# Tuning a minibinder against a Paenibacillus KTSC domain-containing protein

The starting design was a 77-residue minibinder with four helices, set against a KTSC domain-containing protein from Paenibacillus. All structures and binding effects described here were computed, and none has been checked by experiment.

Target sequence: MAFPTENELDVLFTGNKAQLNHLVEANKERLNRYGITGEELEELEDEPLKERIVQVFSFIYSVVVDWREYDDEIIRLFGKIIPEEVEVEENDEGLLVHVDHAAYPVKLSFSPKDRYITIKAFNEIIKDKYELRLFEASYYSDTHEFLLLPNETWDSLAKKYSQQVEQIFRPIDPDLDFP

Starting binder: MTPEEIREIYIEVLREIIETSGDPELVEYAEEYLEFLLLVRNGMSPNAARRKVRKNADELPPFRLRRTILSLVLARV

The two are predicted to dock like this:
Amino acid sequence: MAFPTENELDVLFTGNKAQLNHLVEANKERLNRYGITGEELEELEDEPLKERIVQVFSFIYSVVVDWREYDDEIIRLFGKIIPEEVEVEENDEGLLVHVDHAAYPVKLSFSPKDRYITIKAFNEIIKDKYELRLFEASYYSDTHEFLLLPNETWDSLAKKYSQQVEQIFRPIDPDLDFP
Amino acid sequence: MTPEEIREIYIEVLREIIETSGDPELVEYAEEYLEFLLLVRNGMSPNAARRKVRKNADELPPFRLRRTILSLVLARV
């Protein structure tokens, strides 16, 4: 999967209803696979336009992780986004994550407070080139949505849309605790 | 609001859905998710709880179900 273009990212911050409608039509097959049809899209019309754009953008470009997903599969979902080759092995101590043949051990936690320890670990592994951030609107959801972008893209967005980036996205700090 | 407090709100919402909803797809999802949350509340790790509950998780839950539950949860936050 390719990263969103700069023009596509601009829609997230400055888009209007016509651009939202175009985004929906251009991605109709993906939205349909997620069960997001005309009826569901009409229900979103009760929300402010800015919130609708964020939700639609997230359905198209985010990695979506629900409560049922295993740690190794979570890594594989993010690995499909970046051009580097990502492979995951399970072992007695946790996971071994390969990124372009470099190996990174990930020690799994069995604490109920350490939900998504693998997402935090993967974000650290890729930090030289990329960053994961949470769509803030998904924080209370049973299903969390993450945007993975190159570091230079995040830097560009922060310069252009500083306040909006802080409102829409939450960085994945090691101390971030999930519901 | 803490993650634990949000989890308790989910438990209340899911129980209410199971008891009162006429939507069988929503009830089935709520039953599955409630089982997971009760295991975690009792001290099981999310990974262990997920493995105990998960047999039907090849696809994301339909958006309609997730939005319905989230709306009820947000009304209580």

The binder's first helix lay against the target's Tyr140 and C-terminal tail. Its second helix gathered aromatic side chains around target Trp67, and its third met the loop from Arg68 to Tyr70. The fourth ran from target Ile36 and Phe59 back to Tyr140. Each mutant was compared with the baseline, the best design up to that point, and all mutations were in the binder.

## 1. Tyr33 to Trp

Changing Tyr33 to Trp in helix 2 gave a predicted loss. Both rings packed against target Trp67 and Asp142, so the extra bulk found no new partner. Binder Arg50 also lost contact with target Tyr70, perhaps because the larger ring disturbed the local fit.

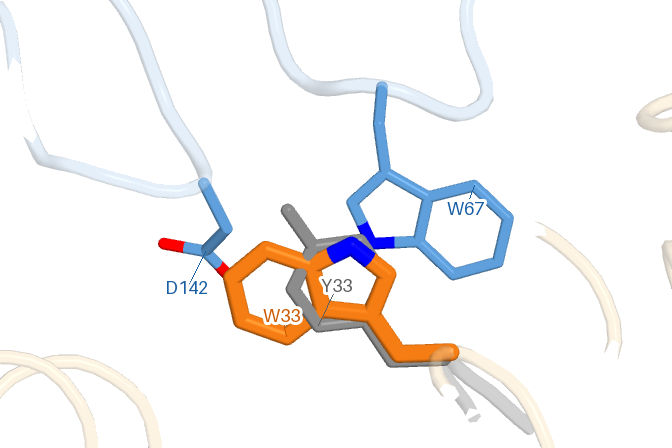
Tyr33 to Trp beside target Trp67 and Asp142, with the old side chain gray, the new one orange and target residues blue. In every panel, a dashed line is a polar contact in that particular model; the text follows the consensus of the predictions, so the two can differ.

## 2. Glu32 to Asp

Shortening Glu32 to Asp left predicted binding about level. The smaller acid still reached target Trp67 from helix 2, although binder Arg54 let go of target Arg68. The baseline kept Glu32.

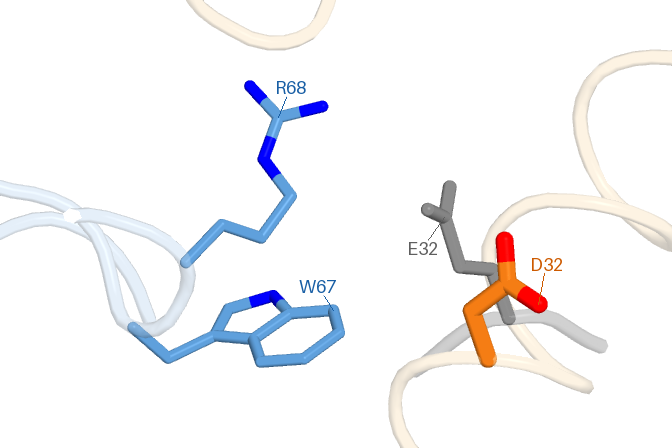
Glu32 to Asp, with target Trp67 and Arg68.

## 3. Tyr29 to Phe

Tyr29 to Phe was predicted to destabilize the complex. This helix 2 tyrosine had hydrogen-bonded to target Trp67 and Asp142 and packed on Trp67. Phenylalanine, which lacks only the hydroxyl, merely rested against Asp142, suggesting that the hydroxyl anchored the ring.

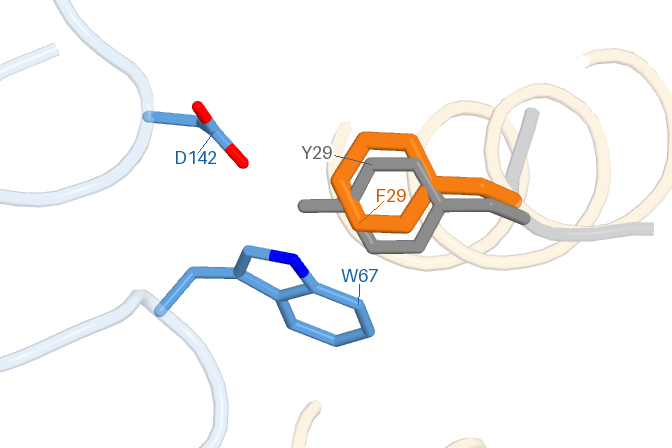
Tyr29 to Phe, with target Trp67 and Asp142.

## 4. Asn47 to Glu

Replacing Asn47 with Glu made little predicted difference and was not kept. Asparagine in helix 3 had only grazed target Asp71. Glutamate packed against it and hydrogen-bonded to its backbone, but bringing like charges together may have cancelled the benefit.

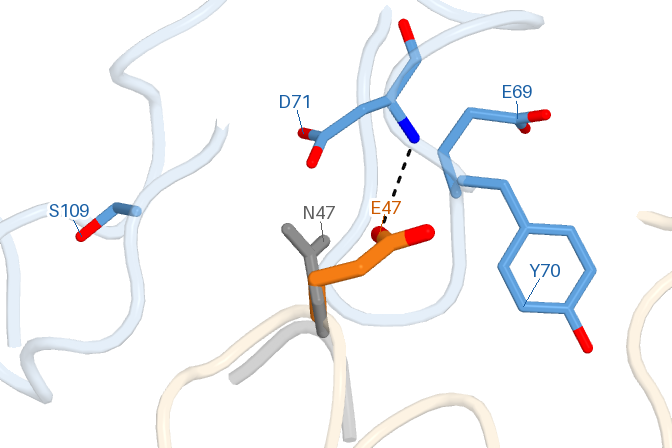
Asn47 to Glu, with target Glu69, Tyr70, Asp71 and Ser109.

## 5. Tyr29 to Asn

A predicted loss followed the mutation of Tyr29 to Asn. The amide gave up tyrosine's contacts with target Trp67 and Asp142 and just brushed Arg68. Asparagine can form hydrogen bonds, but it was probably too short to reach these partners.

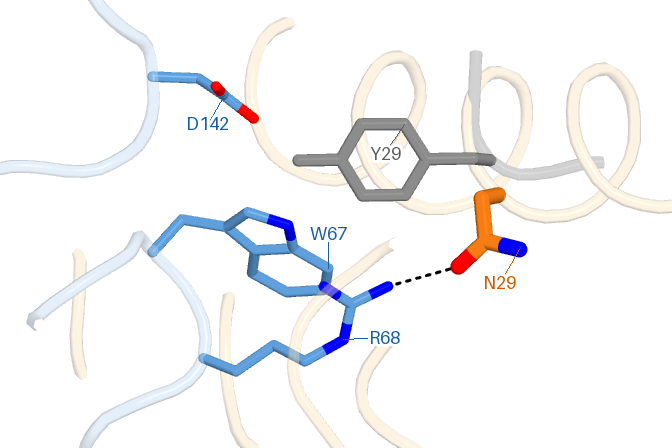
Tyr29 to Asn, with target Trp67, Arg68 and Asp142.

## 6. Tyr10 to His

Tyr10 to His in helix 1 brought a predicted gain and became the baseline. Tyrosine had hydrogen-bonded to the backbone of target Tyr140 and Asp142, while histidine kept only the bond to Tyr140. Binder Ile6 picked up target Tyr139. The smaller ring may have fitted this loop better, though the contacts offered no clear explanation.

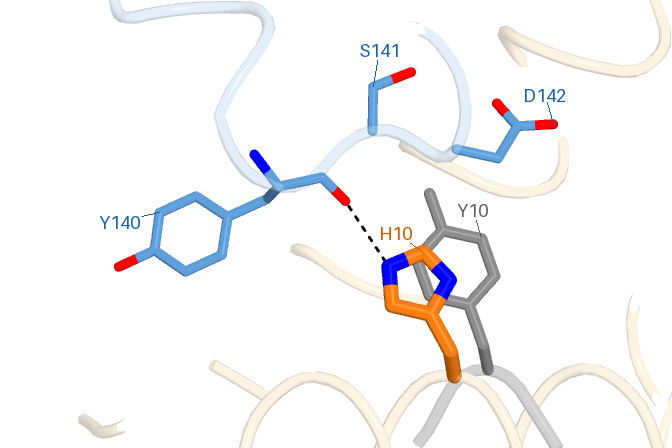
Tyr10 to His, with target Tyr140, Ser141 and Asp142.

## 7. Asn47 to Ser, Arg66 to His, Leu74 to Ala

Together, Asn47 to Ser, Arg66 to His and Leu74 to Ala produced a predicted loss. Ser47 preserved a hydrogen bond that asparagine now made to target Asp71. In helix 4, His66 added bonds to target Ser141, Asp142 and Thr143, but Ala74 lost leucine's packing on Tyr140. Losing that hydrophobic contact may have outweighed the polar additions.

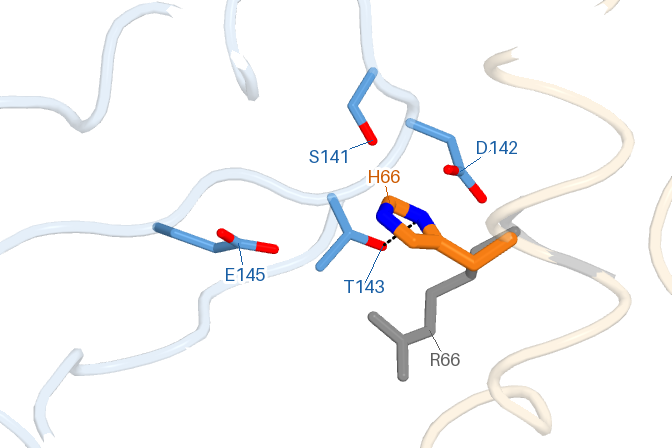
Arg66 to His, with target Ser141, Asp142, Thr143 and Glu145.

## 8. Tyr29 to Lys, Glu32 to Phe, Val53 to Met

Combining Tyr29 to Lys, Glu32 to Phe and Val53 to Met was predicted to destabilize the complex severely. All the original residues had packed on target Trp67, and none of the replacements held a steady target contact. Tyr29's hydrogen bonds vanished too. The damage probably reflected the breakup of this whole cluster.

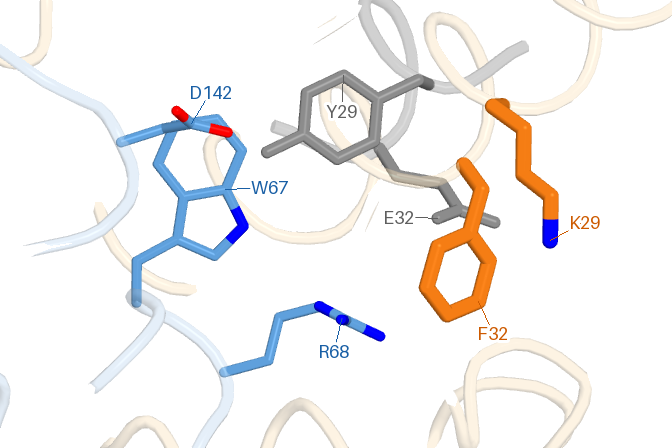
Tyr29 to Lys and Glu32 to Phe, with target Trp67, Arg68 and Asp142.

## 9. Glu32 to Asp, Arg51 to Lys, Phe63 to Tyr

The mutant with Glu32 to Asp, Arg51 to Lys and Phe63 to Tyr was predicted to stabilize the complex, and all three entered the baseline. Asp32 stayed on target Trp67, and Lys51 packed on Tyr70, which arginine had only skimmed. Tyr63 in helix 4 retained phenylalanine's contacts with target Ile36, Glu40 and Phe59. Binder Tyr33 and Arg50 also gained hydrogen bonds to target Arg115. Asp32 alone had been neutral earlier, but the credit could not be assigned.

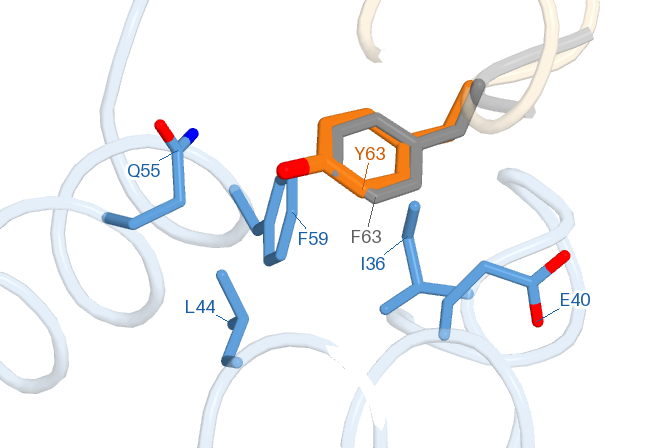
Phe63 to Tyr, with target Ile36, Glu40, Leu44, Gln55 and Phe59.

## 10. Arg50 to His, Lys51 to Trp, Leu60 to Phe

Arg50 to His, Lys51 to Trp and Leu60 to Phe caused a large predicted loss. Arg50 had reached from helix 3 to hydrogen-bond with the backbone of target Trp67, Glu69 and Arg115, whereas histidine bonded only to that of Arg68. Trp51 stayed on target Tyr70, and Phe60, in a loop, added Tyr34 to its contact with Val64. Lost reach or crowding by the new rings could have been responsible.

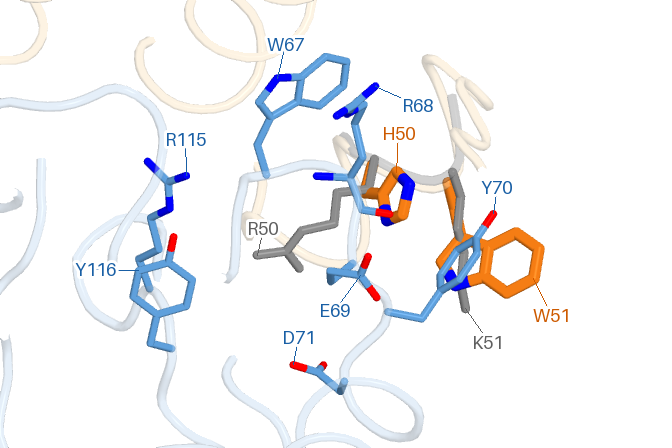
Arg50 to His and Lys51 to Trp, with target Trp67 through Asp71, Arg115 and Tyr116.

## 11. Tyr33 to Leu, Val40 to Ile, Glu59 to Lys

Predicted binding hardly moved with Tyr33 to Leu, Val40 to Ile and Glu59 to Lys, so the baseline stood. Leu33 kept the packing on target Trp67 and Asp142 but could not hydrogen-bond to Arg115. Ile40 still met target Pro112. Loop residue 59 bonded to target Arg68 through its own backbone, which may explain why reversing its charge was tolerated.

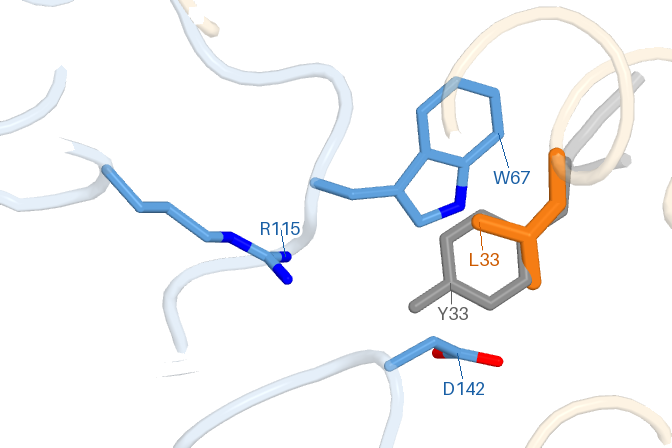
Tyr33 to Leu, with target Trp67, Arg115 and Asp142.

## 12. Tyr33 to Leu, Leu37 to Ala, Glu59 to Lys

Tyr33 to Leu, Leu37 to Ala and Glu59 to Lys yielded a predicted gain and were carried forward. Leu33 again gave up the bond to target Arg115, but now packed on Arg68 as well as Trp67 and Asp142. Ala37 brushed Trp67, where leucine had made no steady contact, and Lys59 came away from the target.

Binder His10 gained packing on target Trp67 as Tyr29 lost touch with it. Smaller side chains on helix 2 may have let this region resettle. Comparison with the previous mutant pointed to Ala37, although the two also differed at position 40.

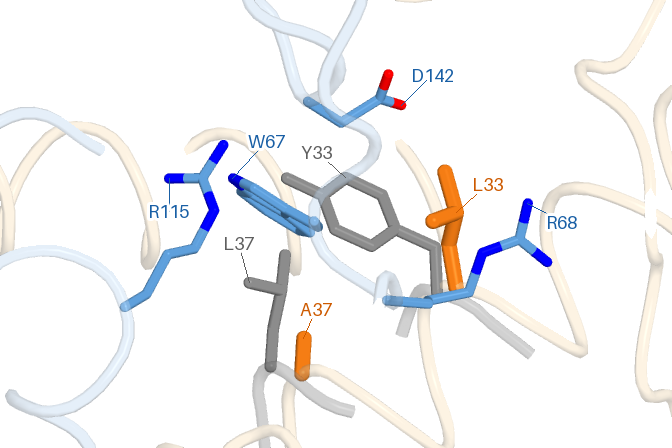
Tyr33 to Leu and Leu37 to Ala, with target Trp67, Arg68, Arg115 and Asp142.

## 13. Pro46 to Leu, Lys55 to Gln, Leu70 to Phe

There was no clear predicted change from Pro46 to Leu, Lys55 to Gln and Leu70 to Phe, and none was retained. Leu46 in helix 3 added target Asp114 to proline's contacts with Pro112 and Arg115. Position 55 remained peripheral, and Phe70 packed on target Tyr140 and Ser141 as leucine had. Both hydrophobic sites appeared to tolerate larger side chains.

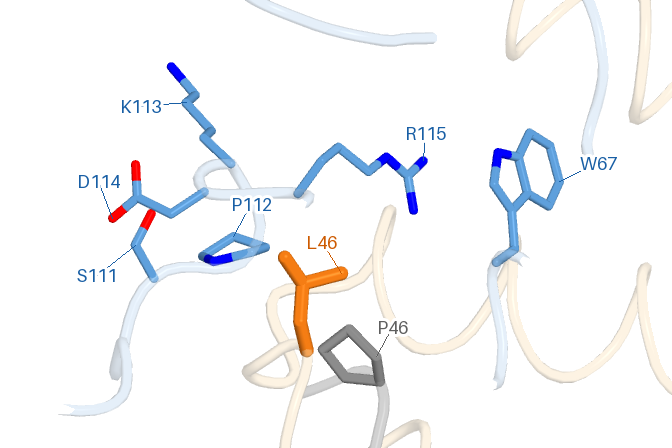
Pro46 to Leu, with target Trp67 and Ser111 through Arg115.

## 14. Gly43 to Asp, Ser45 to Lys, Tyr63 to Arg

Introducing Gly43 to Asp, Ser45 to Lys and Tyr63 to Arg led to a steep predicted loss. In the loop before helix 3, Asp43 made no steady contact, and Lys45 kept target Phe110 but lost Ser111. Arg63 formed a salt bridge with target Glu145 but gave up tyrosine's packing on Glu40 and its hydrogen bond to Gln55. A charged group may have suited the hydrophobic surface around target Phe59 poorly, though the loop mutations could also have contributed.

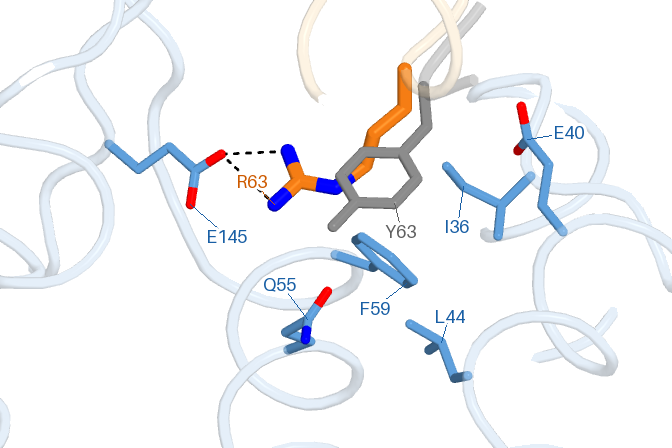
Tyr63 to Arg, with target Ile36, Glu40, Leu44, Gln55, Phe59 and Glu145.

## 15. Leu33 to Tyr, Gly43 to Arg, Arg50 to Leu

Leu33 to Tyr, Gly43 to Arg and Arg50 to Leu came out about even in predicted binding, leaving the baseline unchanged. Tyr33 lacked leucine's contact with target Arg68, and Arg43 only skirted the loop around target Pro112. Leu50 lost arginine's bond to the Arg68 backbone but packed along the target from Trp67 to Tyr70, which may have compensated.

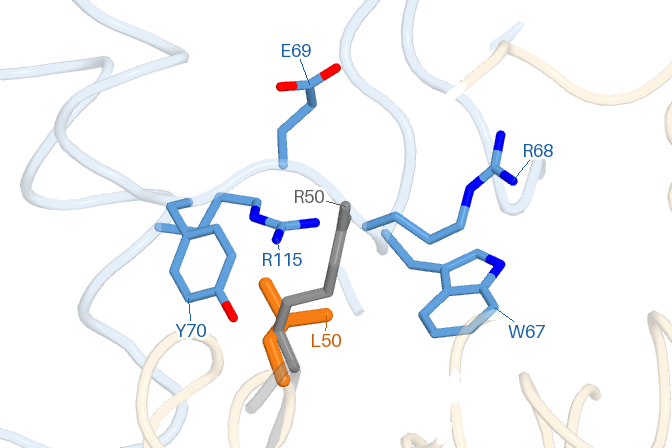
Arg50 to Leu, with target Trp67 through Tyr70 and Arg115.

## 16. Arg50 to Lys, Arg64 to Met, Val73 to Thr

Arg50 to Lys, Arg64 to Met and Val73 to Thr were predicted to destabilize the complex. Lys50 bonded to the backbone of target Glu69 and formed a salt bridge with Asp71, but abandoned arginine's packing on Arg68 and Tyr70. In helix 4, Met64 packed on target Glu40 and Glu43, while Thr73, like valine, scarcely met Tyr140. The lost packing at position 50 was a plausible cause, though it was not isolated.

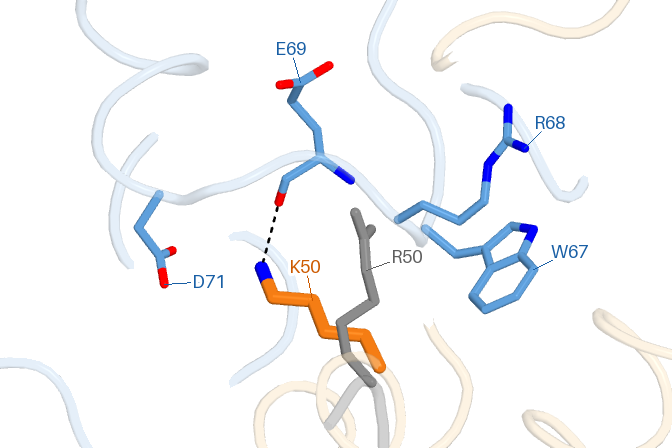
Arg50 to Lys, with target Trp67, Arg68, Glu69 and Asp71, and the old binder laid onto the new pose.

## The final design

Mutant 12 was the best overall, with a large predicted gain over the start and a confidently modelled interface. It carried His10, Asp32, Leu33, Ala37, Lys51, Lys59 and Tyr63.

Final binder: MTPEEIREIHIEVLREIIETSGDPELVEYAEDLLEFALLVRNGMSPNAARKKVRKNADKLPPYRLRRTILSLVLARV

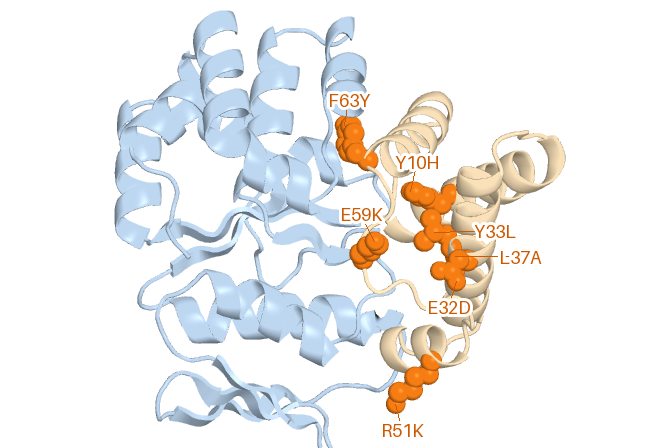
The final complex, with the target pale blue, the binder pale orange and side chains that differ from the start as orange spheres.

## What this target wants

The predictions favored close packing around target Trp67, Arg68 and Asp142. Binder position 29 did best as tyrosine, probably for its reach and its hydrogen bond to Asp142, supported by histidine at 10 and Phe36. Asp32 ended in a salt bridge with target Arg68. Position 33 accepted leucine or tyrosine but disfavored tryptophan, and the best design paired Leu33 with a small Ala37.

Elsewhere, the models favored arginine, or possibly leucine, at binder position 50 to lie along the target's Arg68 loop. They also favored an aromatic ring at 63 against target Phe59, and hydrophobic residues at 70 and 74 over target Tyr140. The main things to avoid appeared to be stripping contacts from target Trp67 without replacing them, and trading established packing for new hydrogen bonds or salt bridges.